The starting design is an antibody Fv that sits against the strands and adjoining loops of a bacterial DUF2283 domain-containing protein. All structures and binding outcomes described here are predictions, with no experimental measurements behind them.

Target sequence: MIKFSYDQQTDIFDIKFSDEKIIESEFIEETGLVVDYDENNKIVGIEILSFSKKTAENPELKTLAS

Starting design: VH: EVQLVESGGGLVQPGGSLRLSCAASGFTFSDYVMHWVRQAPGKGLEWVASIDPDDGDTSYADSVKGRFTISADTSKNTAYLQMNSLRAEDTAVYYCARDLGSSDRSVDRPSFLYWGQGTLVTVSS VL: DIQMTQSPSSLSASVGDRVTITCRASQSVNNGFLAWYQQKPGKAPKLLIYSIFALLSGVPSRFSGSRSGTDFTLTISSLQPEDFATYYCQQSQGGRRATFGQGTKVELK

Predicted structure:
């Protein structure tokens, strides 16, 4: 089950695809995304950094936090 | 409100031992990686150790590996740092810190969002 | 391990000045888990910026972070009285390790 959450303290929007433990993460500077991987190198989540700045630039993204 | 309170610091002779405690409140303790970071008087910050309280997984700086042991007791919401074979260079204020992200997300990329006030450890003959 | 060399070690500035602090990583890295902290005397550090440029909520917009290659920069666009402090960068990369720069003390001129 895909889960969404937003942390107002850090301004990070989190998309969780599975409950598997994150073993490694990759920051994609060009997009401000962090991709989270499990022990089998499968993507288990994506973190959107500076989410409020991204919603100001792309207002359609606000619906993801609702 | 997230709170971290360190205790257990004091004066100890070289070769001695101390155990530091970090009592945590205001969050689900087992959900977050806990860290120890130290600062020698007048010096910069040095990461020491980390623990995932959910599965007990630990990491250590090379400077303390084999001498220090980090642990956690989820029933008491407390992290510990057992320091053995203490040396003069271990003299520092020891801070505990909670990671920015949940334990499932941040074990491999420590970041120090919430900090305690620190406890002083002095190693002197 | 990646070494972080922070410069300058200290600087003197006036209220309203633009201040720039640089951290250089000893080798090229593809992750961006570099953070900036502010520390005032007798206090614990405070996280300002996560992942090169992401400001935590409540951090004034006069603080910004950027990267050029292995050089990471903290900029304070218009220094305020509460900004006199020591600033640290911290790299965190896979392998569960963290390395701090040696710090930059920002003092009133």

Residues are numbered sequentially along each chain, not by an antibody scheme. In CDR-H3, heavy R105 forms salt bridges with target D14 and E47, and heavy R109 with target D36 and E47. Heavy D52 and D55 pair with target K21. Light F33, S51, I52 and F53 gather around target F27, while light Y50 rests on target I12 and L49. The target loop from Q8 to T10 meets heavy L100 and L113 and light L56 and S57. Each variant is built on and compared with the template, the best design so far.

The first variant combines heavy D52→W, light G32→L and light L56→R, and comes out far behind in the prediction. It removes the salt bridge to target K21, adds bulk beside target F27 and puts a charge where leucine lies against target Q9 and T10. No reliable binding pose emerges, and any of the three mutations could be responsible.

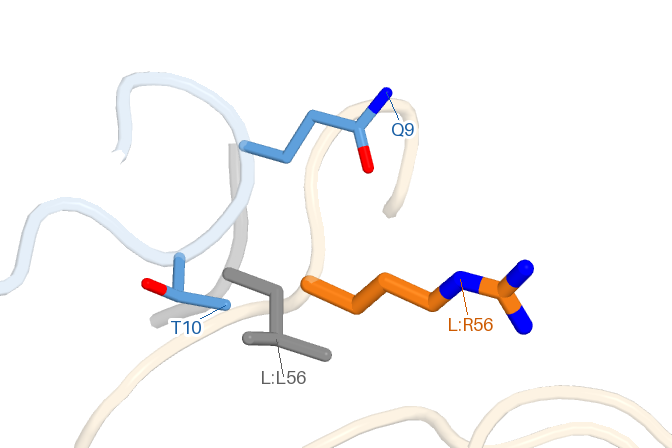
Light L56→R beside target Q9 and T10, with the old side chain gray, the new one orange and target residues blue. Throughout, dashed lines are the polar contacts of just the one model drawn; the text counts only contacts that most of the models share.

Light I52→Y with light L56→D is computed to be unfavorable. In the template, these aliphatic CDR-L2 residues contact target F27 and target Q9 and T10, respectively. The variant cannot be placed with confidence, so crowding by the tyrosine and poor packing by the aspartate are only possible explanations.

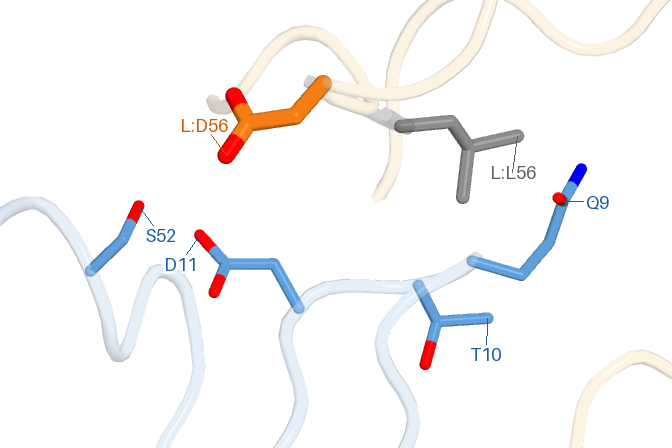
Light L56→D, overlaid on the template's pose, with target Q9, T10, D11 and S52.

Light F33→W, in CDR-L1, comes out ahead in the prediction and becomes the template. Tryptophan lies against the same target strand residues as phenylalanine: S25, F27 and V34. Since the partners are unchanged, the gain probably comes from the larger ring covering this mostly nonpolar patch more fully.

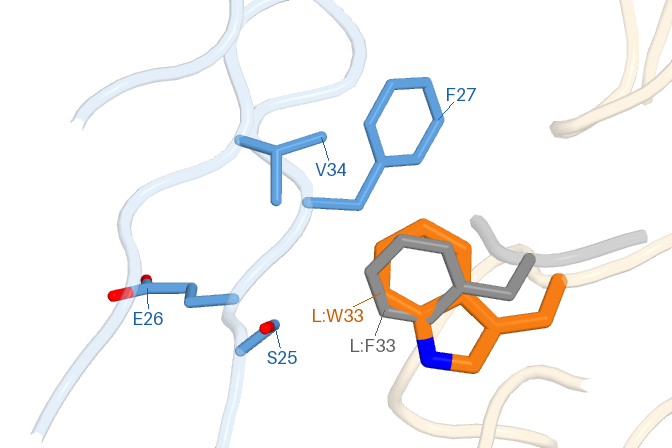
Light F33→W with target S25, E26, F27 and V34.

Pairing heavy R105→E with light I52→V is computed to be strongly unfavorable. The arginine bridges target D14 and E47, whereas the isoleucine now only grazes target F27 and E29. No dependable pose results, but placing a carboxylate beside two acidic residues seems more likely to be costly than losing a methyl group.

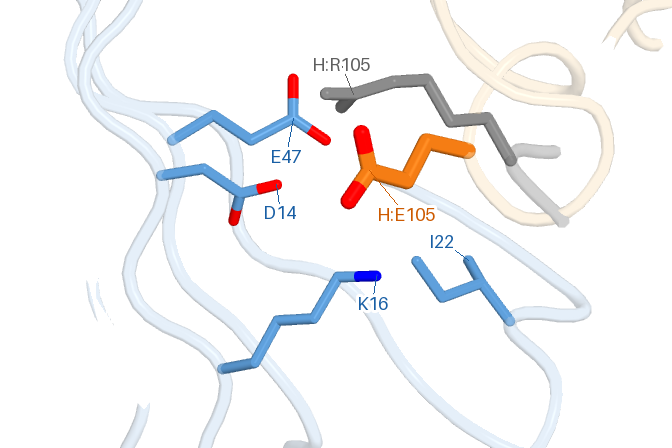
Heavy R105→E, overlaid on the template's pose, with target D14, K16, I22 and E47.

With light Y50→E and light L56→S, the design falls far behind in the prediction. The framework tyrosine had hydrogen-bonded to the backbone of target T10 and covered target I12 and L49, while the leucine also touched T10. The variant's placement is uncertain. Both replacements are smaller and more polar, and plausibly leave this surface poorly covered.

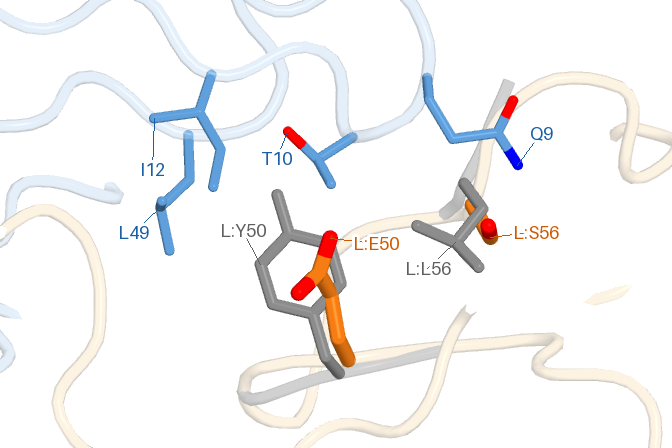
Light Y50→E and L56→S, overlaid on the template's pose, with target Q9, T10, I12 and L49.

Heavy L100→M together with heavy R105→L also comes out far behind in the prediction, without a settled pose. Methionine might preserve the original leucine's contact with target T10, but a leucine at heavy 105 cannot form salt bridges with target D14 and E47. The lost charge is the likelier cause, though the pair does not isolate it.

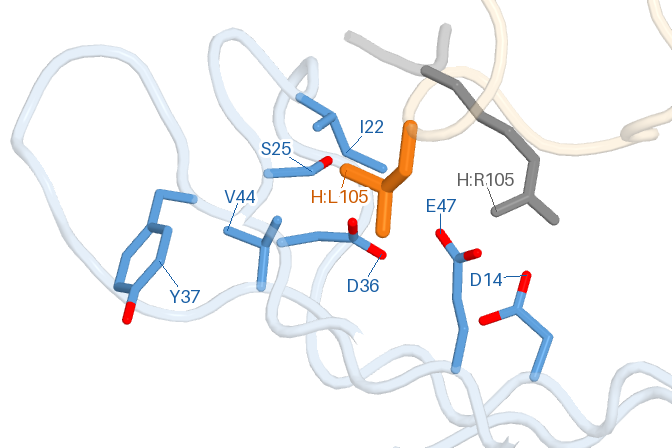
Heavy R105→L, overlaid on the template's pose, with target residues including D14, I22, D36 and E47.

Heavy L113→H plus light G32→Y is computed to be highly unfavorable. In the template, the leucine rests on target Q9 and the glycine lies just within reach of target F27. A polar ring may replace the leucine poorly, and tyrosine may not fit in place of glycine, but there is no trustworthy pose to distinguish these effects.

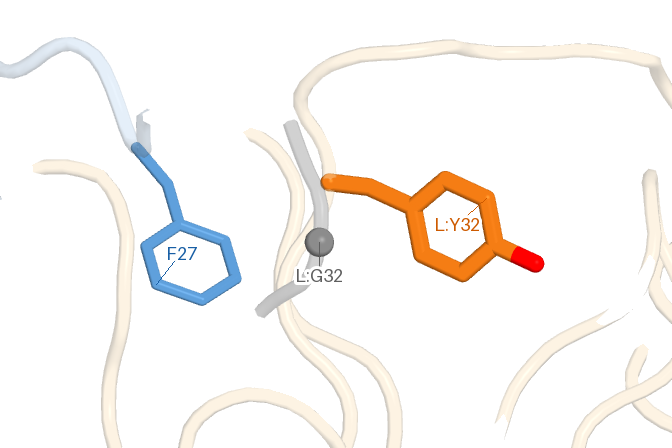
Light G32→Y, overlaid on the template's pose, with target F27.

On its own, heavy R105→K comes out behind in the prediction. Lysine keeps the salt bridge to target D14 and lies against target I22 and E47, but the salt bridge to E47 is lost. In this template, arginine's broad guanidinium group appears better able to span the two acids than a single amino group.

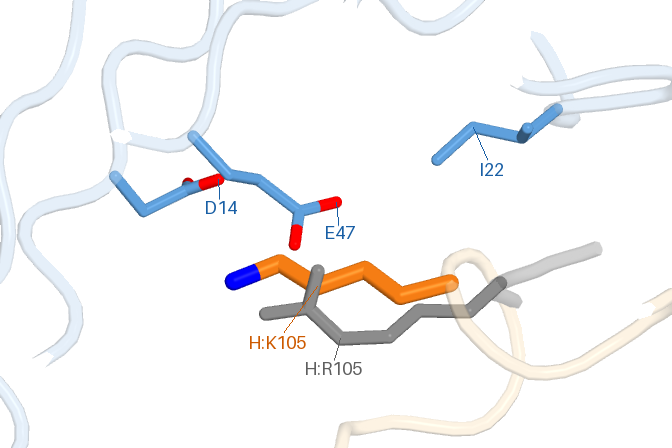
Heavy R105→K with target D14, I22 and E47.

A variant carrying heavy R109→P, heavy Y114→D and light Y50→S is computed to be strongly unfavorable and has no well-defined pose. It removes the arginine that pairs with target D36 and E47, a heavy-chain tyrosine that brushes target Q9, and the light-chain ring over target I12 and L49. Proline may also distort CDR-H3. These contributions cannot be separated.

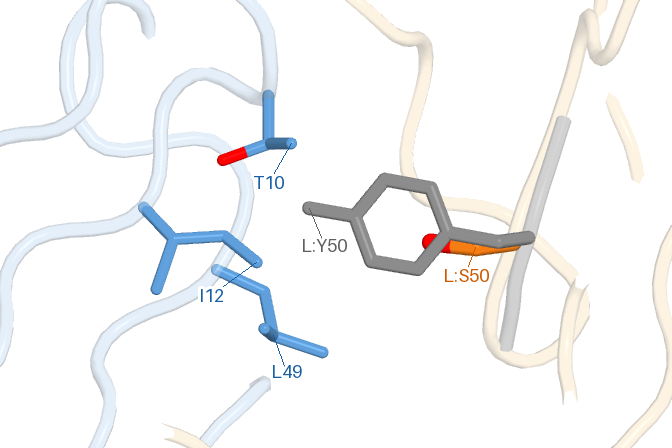
Light Y50→S with target T10, I12 and L49.

Heavy L100→F with light S57→T comes out about level in the prediction, so the template is retained. Phenylalanine keeps the contact with target T10 and also reaches target I12. Threonine reproduces serine's hydrogen bonds to the backbone of target Q8 and Q9. The preserved contacts suggest that both mutations are tolerated, although opposing effects could cancel.

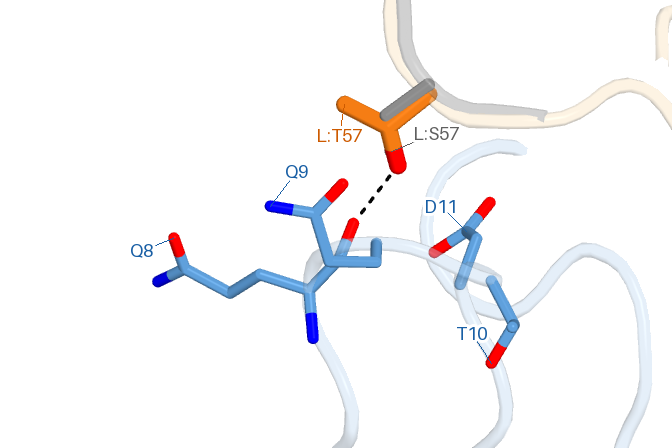
Light S57→T with target Q8, Q9, T10 and D11.

The single mutation heavy L113→R puts the design far behind in the prediction. Leucine, near the end of CDR-H3, sits against target Q9, and with arginine the complex has no reliable arrangement. A long, charged side chain probably fits this position poorly, either against the target or within the antibody loop.

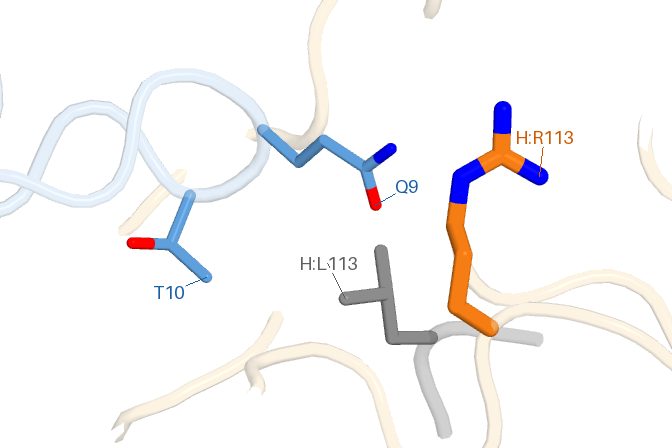
Heavy L113→R with target Q9 and T10.

Heavy R105→V is computed to be very unfavorable. Short, neutral valine cannot replace the salt bridges to target D14 and E47, and no convincing pose is found. Alongside the milder loss with lysine, this suggests that the position needs both reach and positive charge.

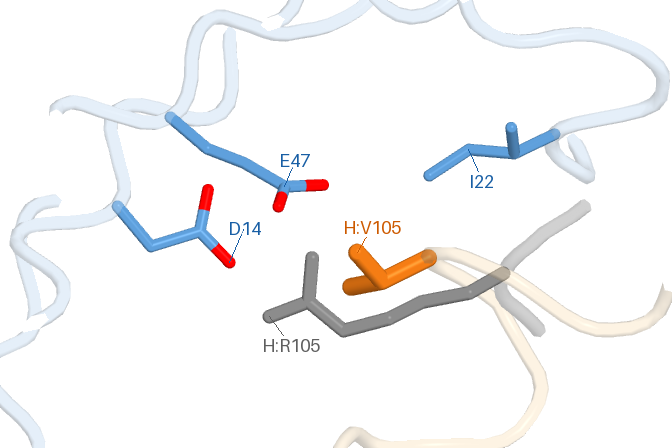
Heavy R105→V, overlaid on the template's pose, with target D14, I22 and E47.

Combining heavy L113→Y, light N31→G and light S51→D leaves the design far behind in the prediction. In the template, the leucine contacts target Q9, the asparagine skims target S25 and F27, and the serine lies against F27. An aspartate beside that aromatic ring could be costly, as could extra bulk near Q9, but the pose is uncertain and the cause unresolved.

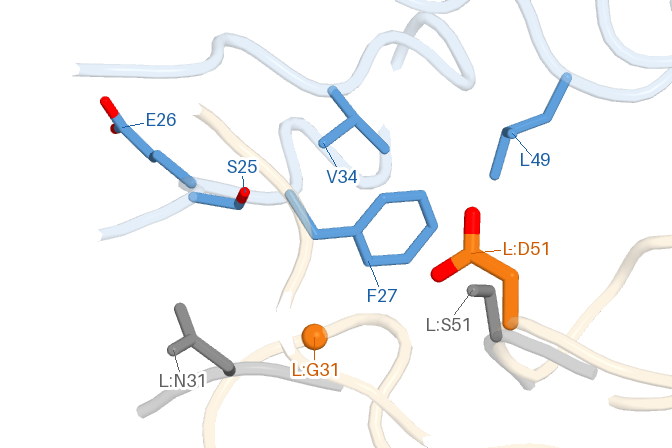
Light S51→D and N31→G, overlaid on the template's pose, with target S25, E26, F27, V34 and L49.

Light G32→N alone is computed to be strongly unfavorable and yields no dependable pose. The glycine makes only marginal contact with target F27, so its contacts do not explain so large a loss. CDR-L1 may need glycine's backbone flexibility or lack room for a side chain, either of which fits the earlier variants carrying leucine and tyrosine here.

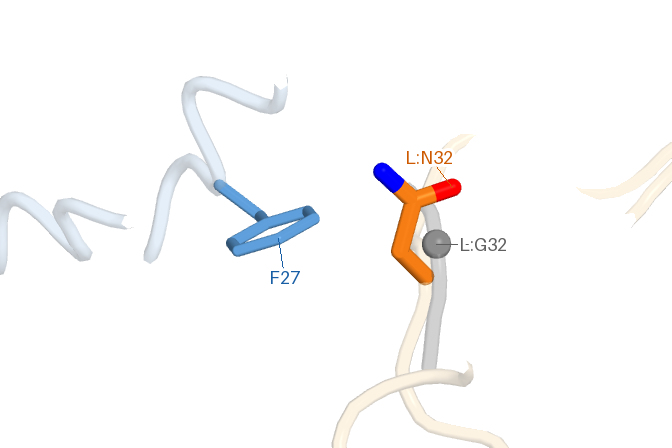
Light G32→N with target F27.

Two CDR-L2 mutations, light I52→R and light L55→Y, together come out far behind in the prediction. The isoleucine only lightly touches target F27 and E29, and the leucine is similarly peripheral to target T10 and S50. Arginine could in principle pair with E29, but no reliable pose supports this. The larger side chains may instead disturb the loop.

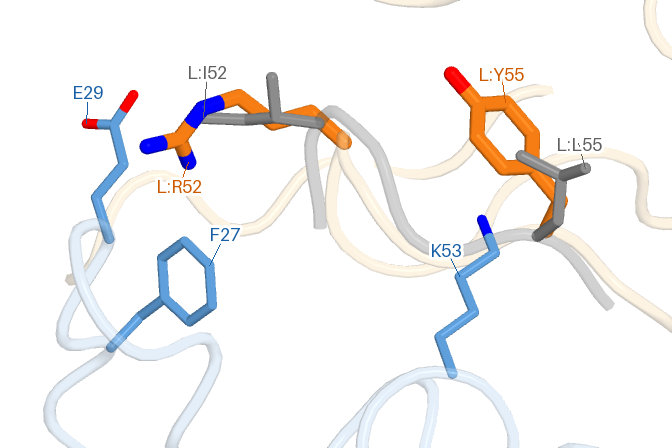
Light I52→R and L55→Y with target F27, E29 and K53.

Heavy D108→N with light S57→H is computed to be favorable, and both mutations enter the template. The aspartate had no stable target contact, whereas asparagine hydrogen-bonds to the backbone of target I23. Neighboring heavy R109 also gains a hydrogen bond to target S25. Histidine gives up the bond to target Q8 but keeps the packing and the backbone-to-backbone bond with target Q9. The new CDR-H3 bonds and the removal of a negative charge near an acidic surface may explain the gain, though neither mutation is tested alone.

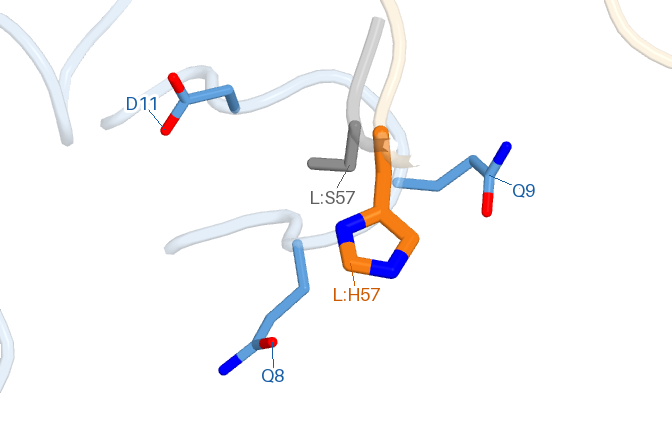
Light S57→H with target Q8, Q9 and D11.

On this template, light L56→S comes out far behind in the prediction. Leucine lies against target Q9 and T10, while serine makes no persistent contact. Heavy L113 also loses its packing against Q9, and light Y50 its packing against T10. A new hydrogen bond from heavy Y114 to target Q9 does not compensate. The leucine thus appears to support a cluster of contacts around this target loop, consistent with the losses in variants carrying arginine or aspartate here.

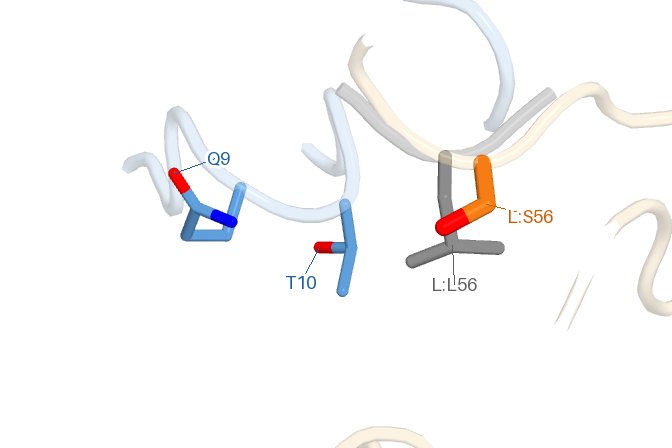
Light L56→S with target Q9 and T10.

Heavy L100→H, R105→K and S111→T together come out ahead in the prediction and are carried forward. Histidine trades leucine's packing against target T10 for glancing contacts with target D7, T10 and I12. Threonine, like the serine before it, has no stable target contact. Lysine loses the salt bridge that arginine makes to target D36 in this template, but holds both target D14 and E47, unlike in its earlier variant. Heavy D104 also gains a hydrogen bond to the backbone of target I22. The altered loop may position lysine better, but no single mutation can be credited.

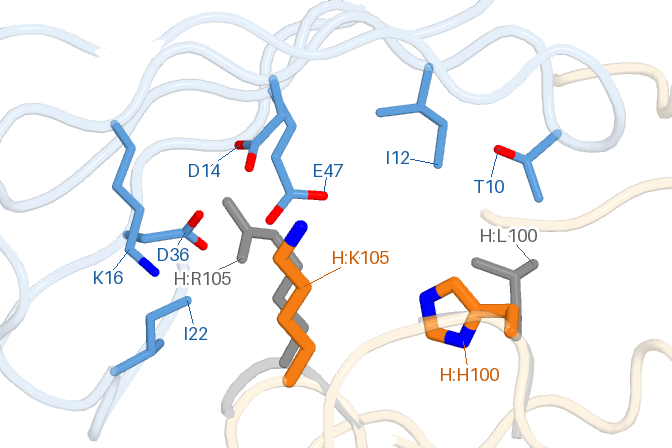
Heavy R105→K and L100→H with target residues including T10, I12, D14, D36 and E47.

This last variant is the best design overall. It carries heavy L100→H, R105→K, D108→N and S111→T with light F33→W and S57→H. It comes out far ahead of the starting design in the prediction, and its interface is modeled with moderate confidence.

Final design: VH: EVQLVESGGGLVQPGGSLRLSCAASGFTFSDYVMHWVRQAPGKGLEWVASIDPDDGDTSYADSVKGRFTISADTSKNTAYLQMNSLRAEDTAVYYCARDHGSSDKSVNRPTFLYWGQGTLVTVSS VL: DIQMTQSPSSLSASVGDRVTITCRASQSVNNGWLAWYQQKPGKAPKLLIYSIFALLHGVPSRFSGSRSGTDFTLTISSLQPEDFATYYCQQSQGGRRATFGQGTKVELK

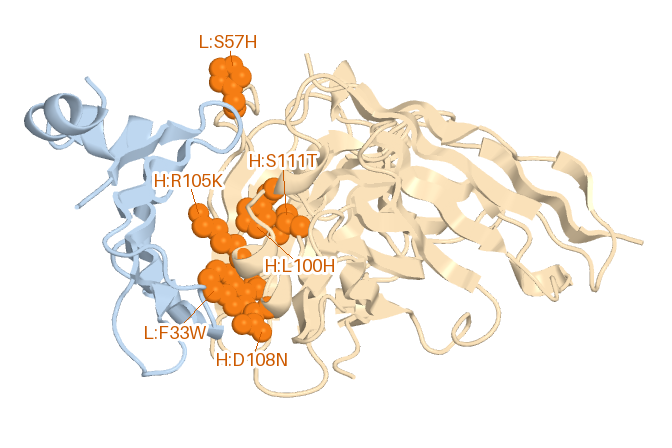
The final complex, with the target pale blue, the binder pale orange and side chains that differ from the start as orange spheres.

Against this target, the predictions favor long, positively charged side chains at heavy 105 and 109, facing target D14, D36 and E47. Arginine serves at heavy 105, as does lysine in a loop where it reaches both D14 and E47. Nearby, heavy D104 and N108 supply hydrogen bonds to the backbone of target I22 and I23. The nonpolar strand surface suits aromatic rings: tryptophan at light 33 over target S25, F27 and V34, and tyrosine at light 50 over target I12 and L49. Light S51, I52 and F53 complete the packing around target F27, and light R67 pairs with target E29. The evidence for heavy R109 and light Y50 is less direct, since both are mutated only in combinations.

Around target Q9 and T10, the predictions favor keeping leucine at light 56 and heavy 113, along with the backbone hydrogen bond from light 57, which persists with serine, threonine or histidine. They argue against acidic or aliphatic residues at heavy 105, small polar or charged replacements at light 56, arginine at heavy 113, and replacing the glycine at light 32, despite how little it touches the target.